The target is a type II toxin-antitoxin system RelE/ParE family toxin from Eubacteriales.

Target sequence: MKIVYKHQAVLDIRQTQEYIAETLGNKRAAQKLVASILKAISLLEENPMMGVSMGAKFEIKTSIRFFIVAKHLVFYEISEDNMLSILRVLDGRQDYLAILFG

Starting nanobody, numbered sequentially along the chain: QVQLVESGGGLVQAGGSLRLSCAASRRLSDNTVVAWFRQAPGKEREFVAKIFWGSGSTTYGDSVKGRFTISRDKGKNTVYLQMDSLKPEDTAVYYCAALVIDLSGSDLDLPLYWGQGTQVTVSS

Predicted complex (target, then binder):
């Protein structure tokens, strides 16, 4: 499975990195967090179905799947030609987890 | 943008009932999850119940199962929380939240909107 990042997903990761590194003043923590996210995403190459189906969970028509890593929600979609697109990387704060997983 | 306005809070005796309303400022899409949370002074915010706007499917927190019922009226663009057999432990500010799963653009968006809350006080 070949992984492609959508533009917004790249921005999501960059914004998280910049917040931790610059606003919180912790460049090392920012680097470790981003590395954890990218490592978890790389597992999709061999395990494309490891995420939760959003369509099933929310009873809507979509092929979008998602999983959690480092308190972040990673949303992705499997397309034809052995392609997997990373759509978003969102902070799981403010009870997102209760709404999404409860 | 969606604005949520809670109402229906107040003072009620233990064992009593109260119905909360959460009115949305515009029509919600079927891809929306509306939830109630509550927060008592000095405690963490607690999940109470959620309803899928499209399907009407519901989920409840363990502390309120069997006593609270969440429902919605699509025509009034409103979500309700019927609270029966109220206990002093149910005293809290109750918040409405809406998570919109927006698939209309080229990218997924998940905006989360919060109301300002309504006070529920259950006296012994």
């Amino acid at each position: 499975m070949k992984i492609v990042y959508k533009h917004q997903a790249v921005l999501d990761i960059r914004q998280t990195q910049e917040y931790i590194a610059e606003t919180l003043g912790n460049k090392r923590a920012a680097q470790k967090l981003v590395a954890s996210i990218l490592k978890a995403i790389s597992l999709l190459e061999e395990n494309p179905m490891m995420g939760v189906s959003m369509g099933a969970k929310f009873e809507i028509k979509t092929s979008i799947r998602f999983f959690i890593v480092a308190k972040h929600l990673v949303f992705y979609e499997i397309s034809e030609d052995n392609m997997l697109s990373i759509l978003r990387v969102l902070d799981g704060r403010q009870d997102y987890l209760a709404i999404l997983f409860g | 943008q969606v604005q949520l306005v809670e109402s229906g809070g107040g003072l009620v005796q233990a064992g009593g009932s109260l119905r909360l309303s959460c009115a949305a400022s515009r029509r919600l899409s079927d891809n929306t999850v509306v939830a109630w949370f509550r927060q008592a002074p000095g405690k963490e915010r607690e999940f109470v119940a959620k309803i899928f706007w499209g399907s009407g499917s519901t989920t409840y927190g363990d502390s309120v199962k069997g006593r609270f019922t969440i429902s919605r009226d699509k025509g009034k663009n409103t979500v309700y929380l019927q609270m029966d057999s109220l206990k002093p432990e149910d005293t809290a500010v109750y918040y409405c939240a809406a998570l919109v799963i927006d698939l209309s653009g080229s990218d997924l968006d998940l905006p989360l909107y919060w109301g300002q809350g309504t006070q529920v006080t259950v006296s012994s």

All structures and binding effects described here are computed, and none has been tested by experiment.

The first step puts phenylalanine in place of the binder's Asn31, isoleucine in place of Leu103 and valine in place of Leu110. On the target, Asn31 rests against Ile60, Leu103 grazes Lys61, Thr62 and Ile64, and Leu110 meets Phe75 and Leu90 while its backbone hydrogen-bonds to Tyr96. With these swaps, the binder is predicted to bind far less tightly. No reliable complex emerges to show which is responsible, and the starting design remains the parent, the best design so far.

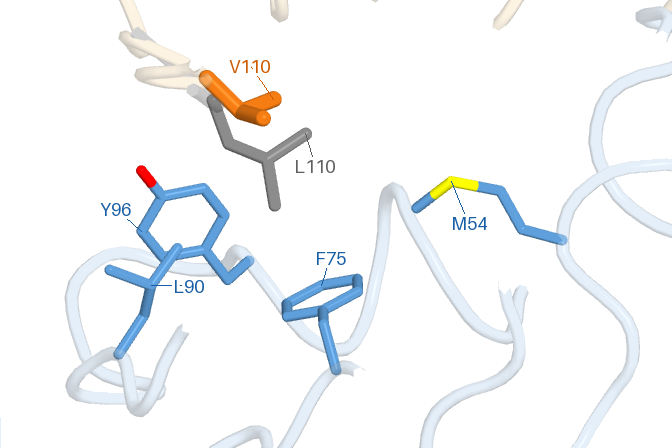
Valine in place of Leu110, overlaid on the parent's pose near target Phe75, Leu90 and Tyr96, with the old side chain gray, the new one orange and the target blue. Only one of the repeated predictions is pictured each time, with dashes for its possible hydrogen bonds; the text counts only contacts that most of the models share.

Next come arginine in place of Ser57, which hydrogen-bonds to the target's Glu59, and tyrosine in place of Leu110. The pair appears to impair modeled binding severely, leaving the binder's placement uncertain. Arginine might seem a natural partner for glutamate, but both newcomers are larger than the residues they replace, and either may fit poorly.

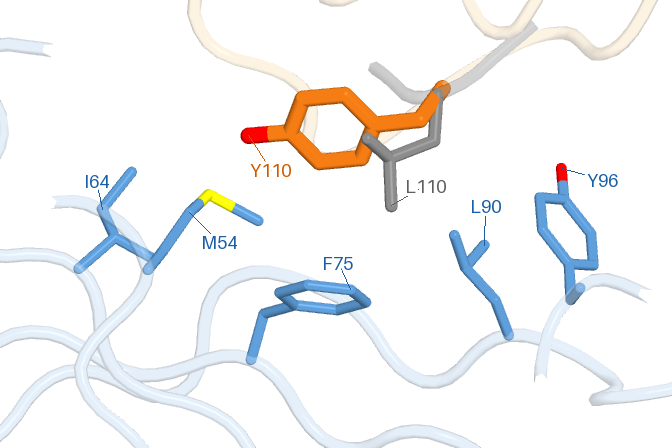
Tyrosine in place of Leu110, overlaid on the parent's pose near target Phe75, Leu90 and Tyr96.

Threonine in place of Val33 alters a CDR1 residue lying against the target's Phe58 and Ile99. After this swap, the predicted affinity is much lower, and no dependable pose is found. Threonine has nearly the shape of valine, so the likely cost is a hydroxyl group buried among nonpolar side chains.

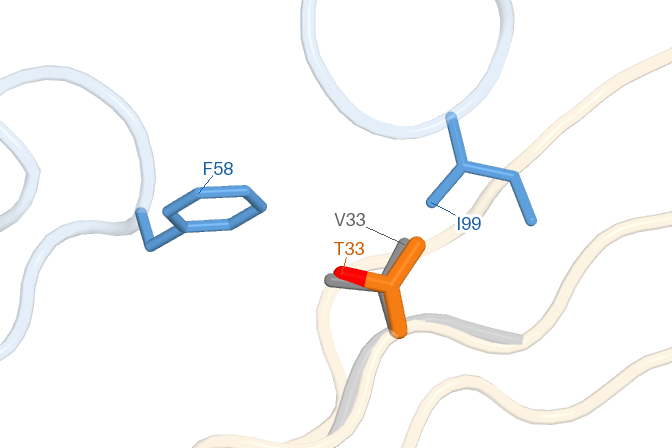
Threonine in place of Val33, overlaid on the parent's pose near target Phe58 and Ile99.

The next step combines leucine in place of Ala35, arginine in place of Lys50 and, again, tyrosine in place of Leu110. Ala35 just reaches the target's Ile99, and Lys50 hydrogen-bonds to that residue's backbone. In simulations, the variant is predicted to bind far less favorably than the parent and has no well-defined position. Every swap adds bulk, so crowding is plausible.

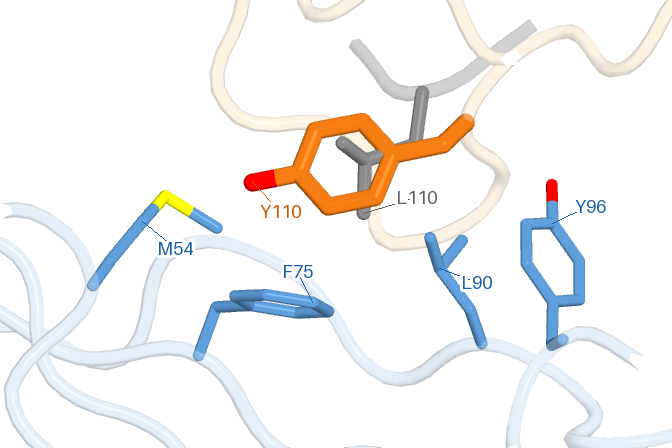
Tyrosine in place of Leu110, overlaid on the parent's pose near target Met54, Phe75, Leu90 and Tyr96.

In CDR3, phenylalanine in place of Ile101 accompanies isoleucine in place of Leu108. Ile101 nestles against the target's Met54, Phe58 and Ile60, while Leu108 touches its Ile64, Phe75 and Arg88 and makes a backbone hydrogen bond to that arginine. The variant shows much poorer predicted binding, with an unresolved interface. Both swaps preserve hydrophobicity, which suggests that shape matters at one or both sites.

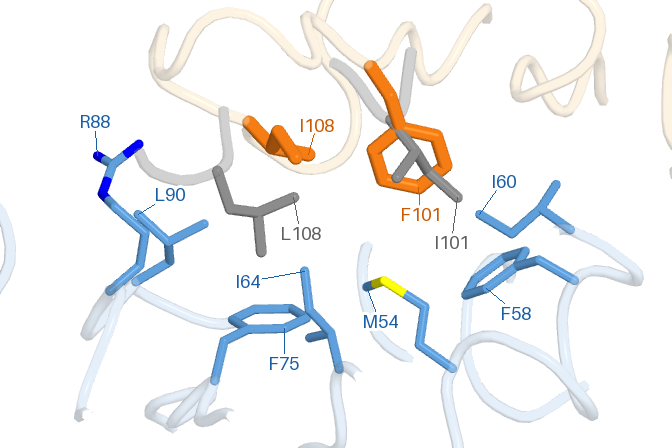
The swaps at Ile101 and Leu108, overlaid on the parent's pose near target Met54, Phe58, Phe75 and Arg88.

Arginine in place of Leu108 is then paired with alanine in place of Asp109, the salt-bridge partner of the target's Arg88. The binder is now expected to hold the target far less firmly, and it cannot be placed with certainty. Bringing a positive charge toward Arg88 while removing a negative one is probably unfavorable, as is giving up leucine's nonpolar contacts.

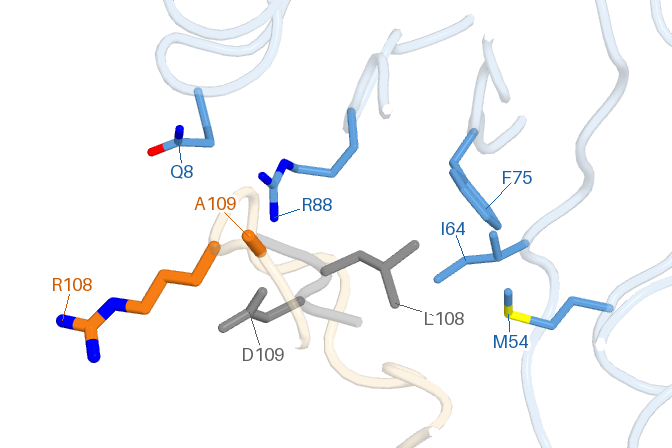
The swaps at Leu108 and Asp109, overlaid on the parent's pose near target Ile64, Phe75 and Arg88.

Another step tries glutamine in place of Leu112, which leans on the target's Tyr96. With glutamine, the binder appears to bind much less tightly in the model, which yields no trustworthy arrangement. A polar amide is presumably a poor substitute for hydrocarbon beside this aromatic ring. The parent is still the starting design.

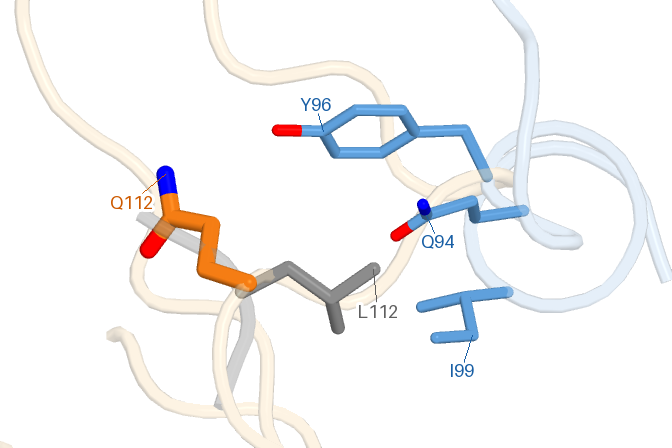
Glutamine in place of Leu112, overlaid on the parent's pose near target Gln94, Tyr96 and Ile99.

Aspartate in place of Ser106 comes with serine in place of Pro111. Ser106 brushes the target's Lys6, and Pro111 has no lasting contact. These swaps appear to improve predicted binding, and the variant becomes the parent. Neither new residue engages the target steadily, but other contacts shift. The binder's Leu103 gains target Ile60, Leu108 trades its side-chain contact with target Arg88 for Met54, the Asp109 salt bridge disappears, and Lys50 comes near the like charge of target Lys57. CDR3 may have resettled, though the contacts do not clearly explain the gain.

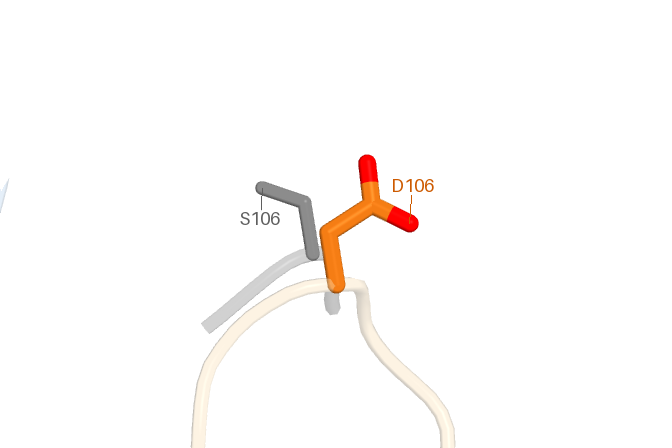
Aspartate in place of Ser106, with no target residue near enough to draw.

The following step puts leucine in place of Phe52, serine back in place of Asp106 and tyrosine in place of Asp107. Phe52 lies against the target's Phe58 and Glu59, Asp106 makes no steady contact, and Asp107 skims the target's Gln8. After these swaps, the computed affinity is higher, and all are carried forward. Leu52 keeps the phenylalanine's partners, while Ser106 and Tyr107 have none that persist. The binder's Leu108 and Asp109 regain their contacts with target Arg88, and the newly acquired ones with Ile60 and Met54 lapse. The restored salt bridge may help, but no single swap can take the credit.

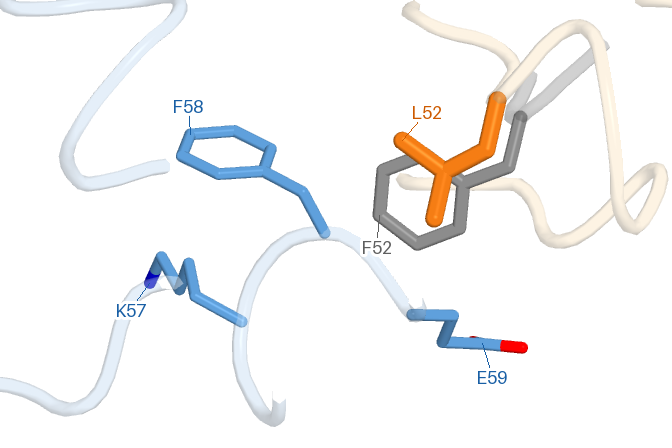
Leucine in place of Phe52, beside target Lys57, Phe58 and Glu59.

Asparagine in place of Ser57, a hydrogen-bond partner of the target's Glu59, joins isoleucine in place of Leu110, which now lies against the target's Phe75, Leu90 and Tyr96. In simulations, this variant is predicted to bind less favorably than the parent. Asn57 preserves the hydrogen bond, whereas Ile110 retains only Phe75. The reduced packing is the likelier cause, since isoleucine branches closer to the backbone and fills space differently.

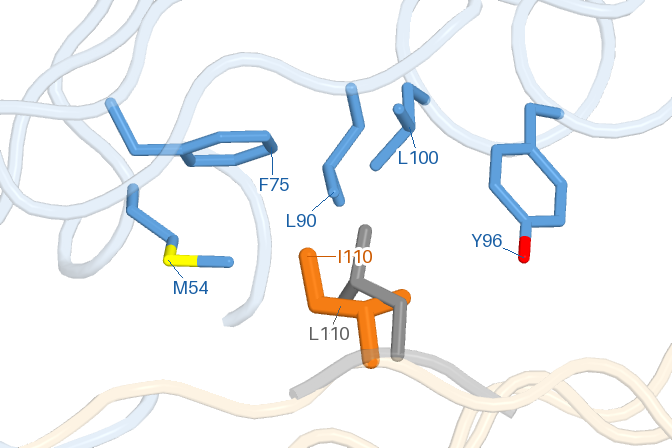
Isoleucine in place of Leu110, beside target Phe75, Leu90 and Tyr96.

Glycine in place of Leu52 changes the CDR2 residue that meets the target's Phe58 and Glu59. The variant shows far poorer modeled binding. Those contacts vanish, as does the hydrogen bond from the binder's Ser57 to Glu59. A sizable side chain here, whether leucine or phenylalanine, probably both covers the target and steadies the loop.

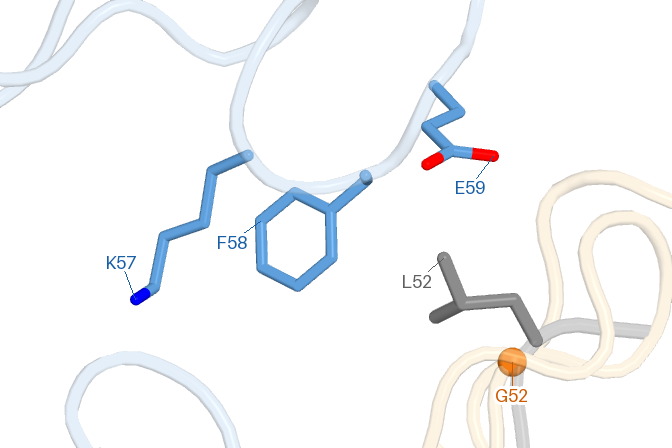
Glycine in place of Leu52, beside target Lys57, Phe58 and Glu59.

The same glycine is next combined with aspartate in place of Asn31, the neighbor of target Ile60, and arginine in place of Leu99, which sits against the target's Tyr96, Ile99 and Leu100. With this set, the binder is predicted to hold the target much less firmly, and no convincing complex forms. Glycine alone is already costly, so the effect of the new charges cannot be separated.

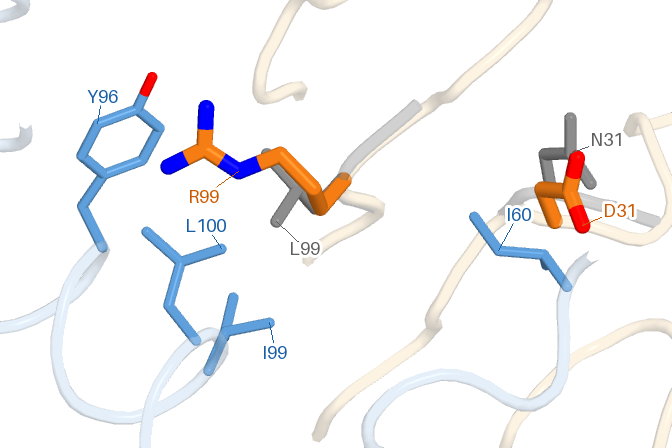
The swaps at Asn31 and Leu99, overlaid on the parent's pose near target Ile60, Tyr96, Ile99 and Leu100.

Tryptophan in place of Leu103 enlarges a residue that touches the target's Thr62. With tryptophan, the binder is expected to bind far less tightly. The ring reaches the target's Ile64 and Leu87 instead, and the salt bridge from Asp109 to target Arg88 is lost. An earlier variant shows a predicted gain without that bridge, so a wider disturbance of CDR3 by the bulky ring seems the better explanation.

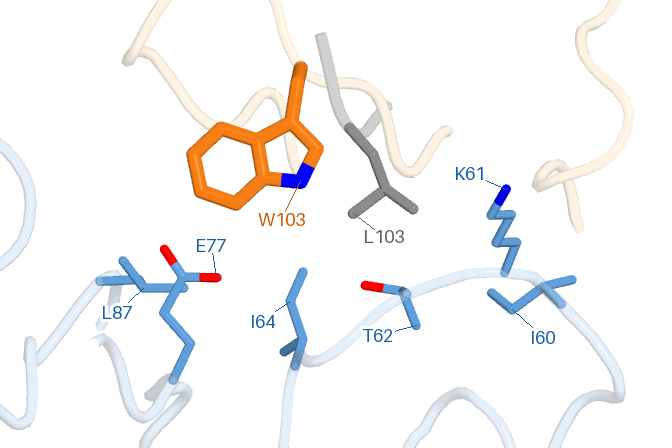
Tryptophan in place of Leu103, beside target Thr62, Ile64 and Leu87.

Tyrosine in place of Ser57 again varies the residue hydrogen-bonded to the target's Glu59. The swap appears to impair computed binding. Tyrosine makes only glancing contact with the glutamate, probably because its hydroxyl sits too far from the backbone to reproduce the bond that serine and asparagine make.

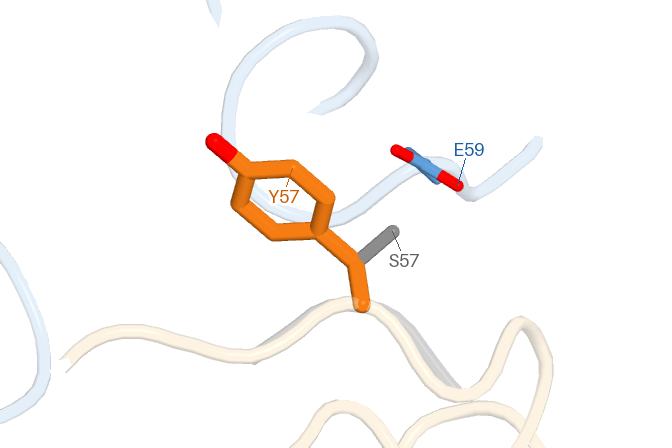
Tyrosine in place of Ser57, beside target Glu59.

The next step brings glutamate in place of Val33, isoleucine in place of Leu108 and threonine in place of Asp109. Val33 covers the target's Phe58 and Ile99, Leu108 meets its Phe75 and Arg88, and Asp109 pairs with that arginine. After these swaps, the predicted affinity is far lower and the pose is in doubt. Since even threonine is poorly tolerated at position 33, a charge there may suffice, although the other swaps could contribute.

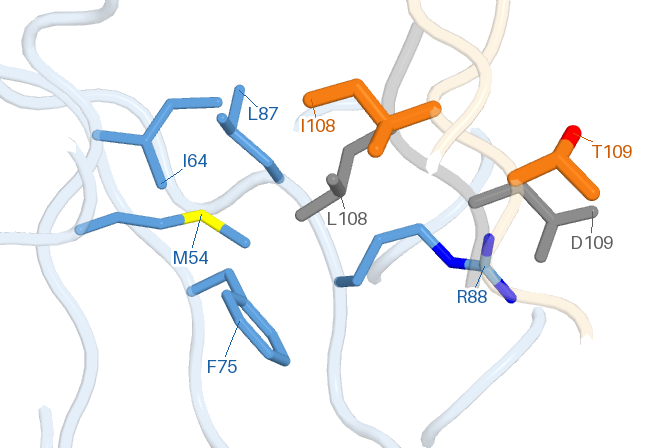
The swaps at Leu108 and Asp109, overlaid on the parent's pose near target Ile64, Phe75 and Arg88.

Lysine in place of Leu99 is tried with isoleucine in place of Leu112. Both leucines touch the target's Tyr96, and Leu99 also reaches its Ile99 and Leu100. In simulations, the variant is predicted to bind much less favorably than the parent, without settling into a credible pose. Burying a charge in this nonpolar patch is a likely penalty, though the isoleucine may also fit badly.

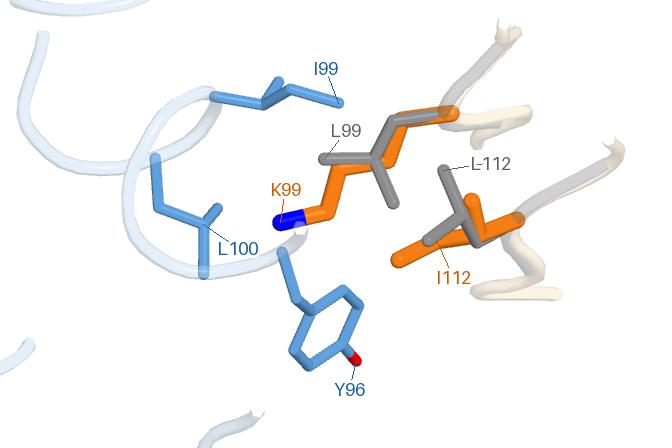
The swaps at Leu99 and Leu112, overlaid on the parent's pose near target Tyr96, Ile99 and Leu100.

Glycine in place of Ser104 changes a CDR3 residue with no persistent target contact. The variant shows better predicted binding and becomes the parent. Glycine makes no steady contact either, so the interface offers no direct explanation. Its backbone freedom may let the loop turn more easily.

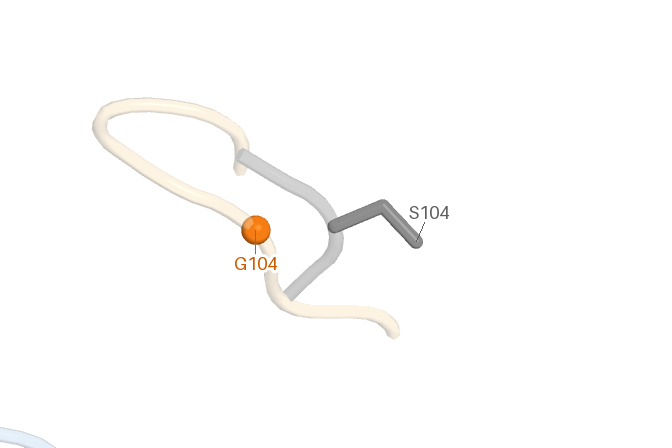
Glycine in place of Ser104, with no target residue near enough to draw.

A further step combines glycine in place of Leu52, arginine in place of Leu99 and isoleucine in place of Leu112. On the target, these leucines respectively meet Phe58 and Glu59, the patch from Tyr96 to Leu100, and Asp95 and Tyr96. The binder is predicted to hold the target far less firmly, and its position is again uncertain. The missing side chain at position 52 could account for this alone, and a buried arginine probably adds to the cost.

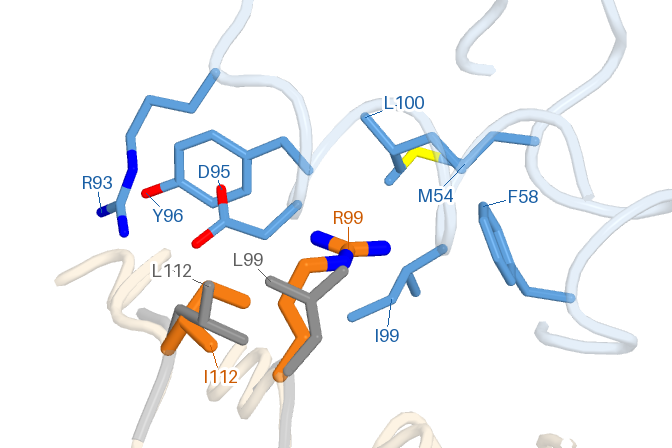
The swaps at Leu99 and Leu112, overlaid on the parent's pose near target Asp95, Tyr96, Ile99 and Leu100.

The best design carries leucine in place of Phe52, glycine in place of Ser104, tyrosine in place of Asp107 and serine in place of Pro111. It has a confidently modeled interface and is predicted to bind far better than the starting nanobody.

Its sequence is: QVQLVESGGGLVQAGGSLRLSCAASRRLSDNTVVAWFRQAPGKEREFVAKILWGSGSTTYGDSVKGRFTISRDKGKNTVYLQMDSLKPEDTAVYYCAALVIDLGGSYLDLSLYWGQGTQVTVSS

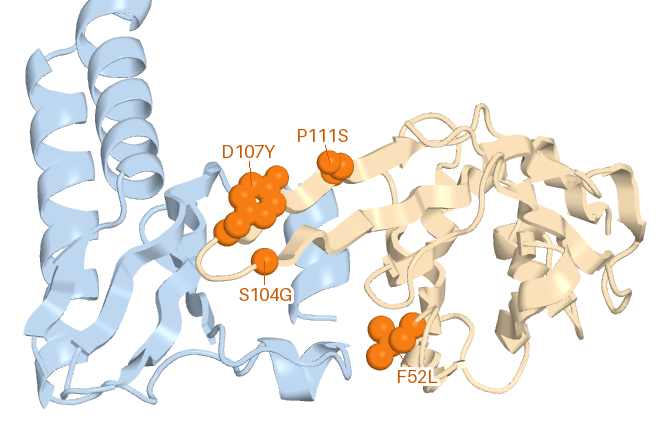
The final complex, with the target pale blue, the binder pale orange and the side chains that differ from the start as orange spheres.

For this target, the predictions favor closely fitted nonpolar side chains. The binder's Val33, Leu52 and Ile101 gather around target Phe58. Its Leu99 and Leu112 cover target Tyr96, with Leu99, Val33, Ala35 and the framework's Phe37 meeting target Ile99. Its Leu108 and Leu110 lie against target Phe75 and nearby hydrophobic residues. Single swaps support keeping positions 33 and 112 nonpolar and a substantial side chain at 52, while the case for Leu99, Ile101, Leu108 and Leu110 rests on contacts and combined swaps.

Around this core, the models favor short hydrogen-bond donors, Ser55 and Ser57, facing target Glu59. They also retain Lys50 at the backbone of target Ile99 and Gly102, and Asp109 opposite target Arg88, although that salt bridge does not seem essential. They disfavor polar or charged groups in the nonpolar patches and large rings at positions 57 and 103, and they give no support to treating isoleucine or valine as interchangeable with leucine. The most promising room for change lies in CDR3 residues that have little contact with the target, which feature in every predicted gain.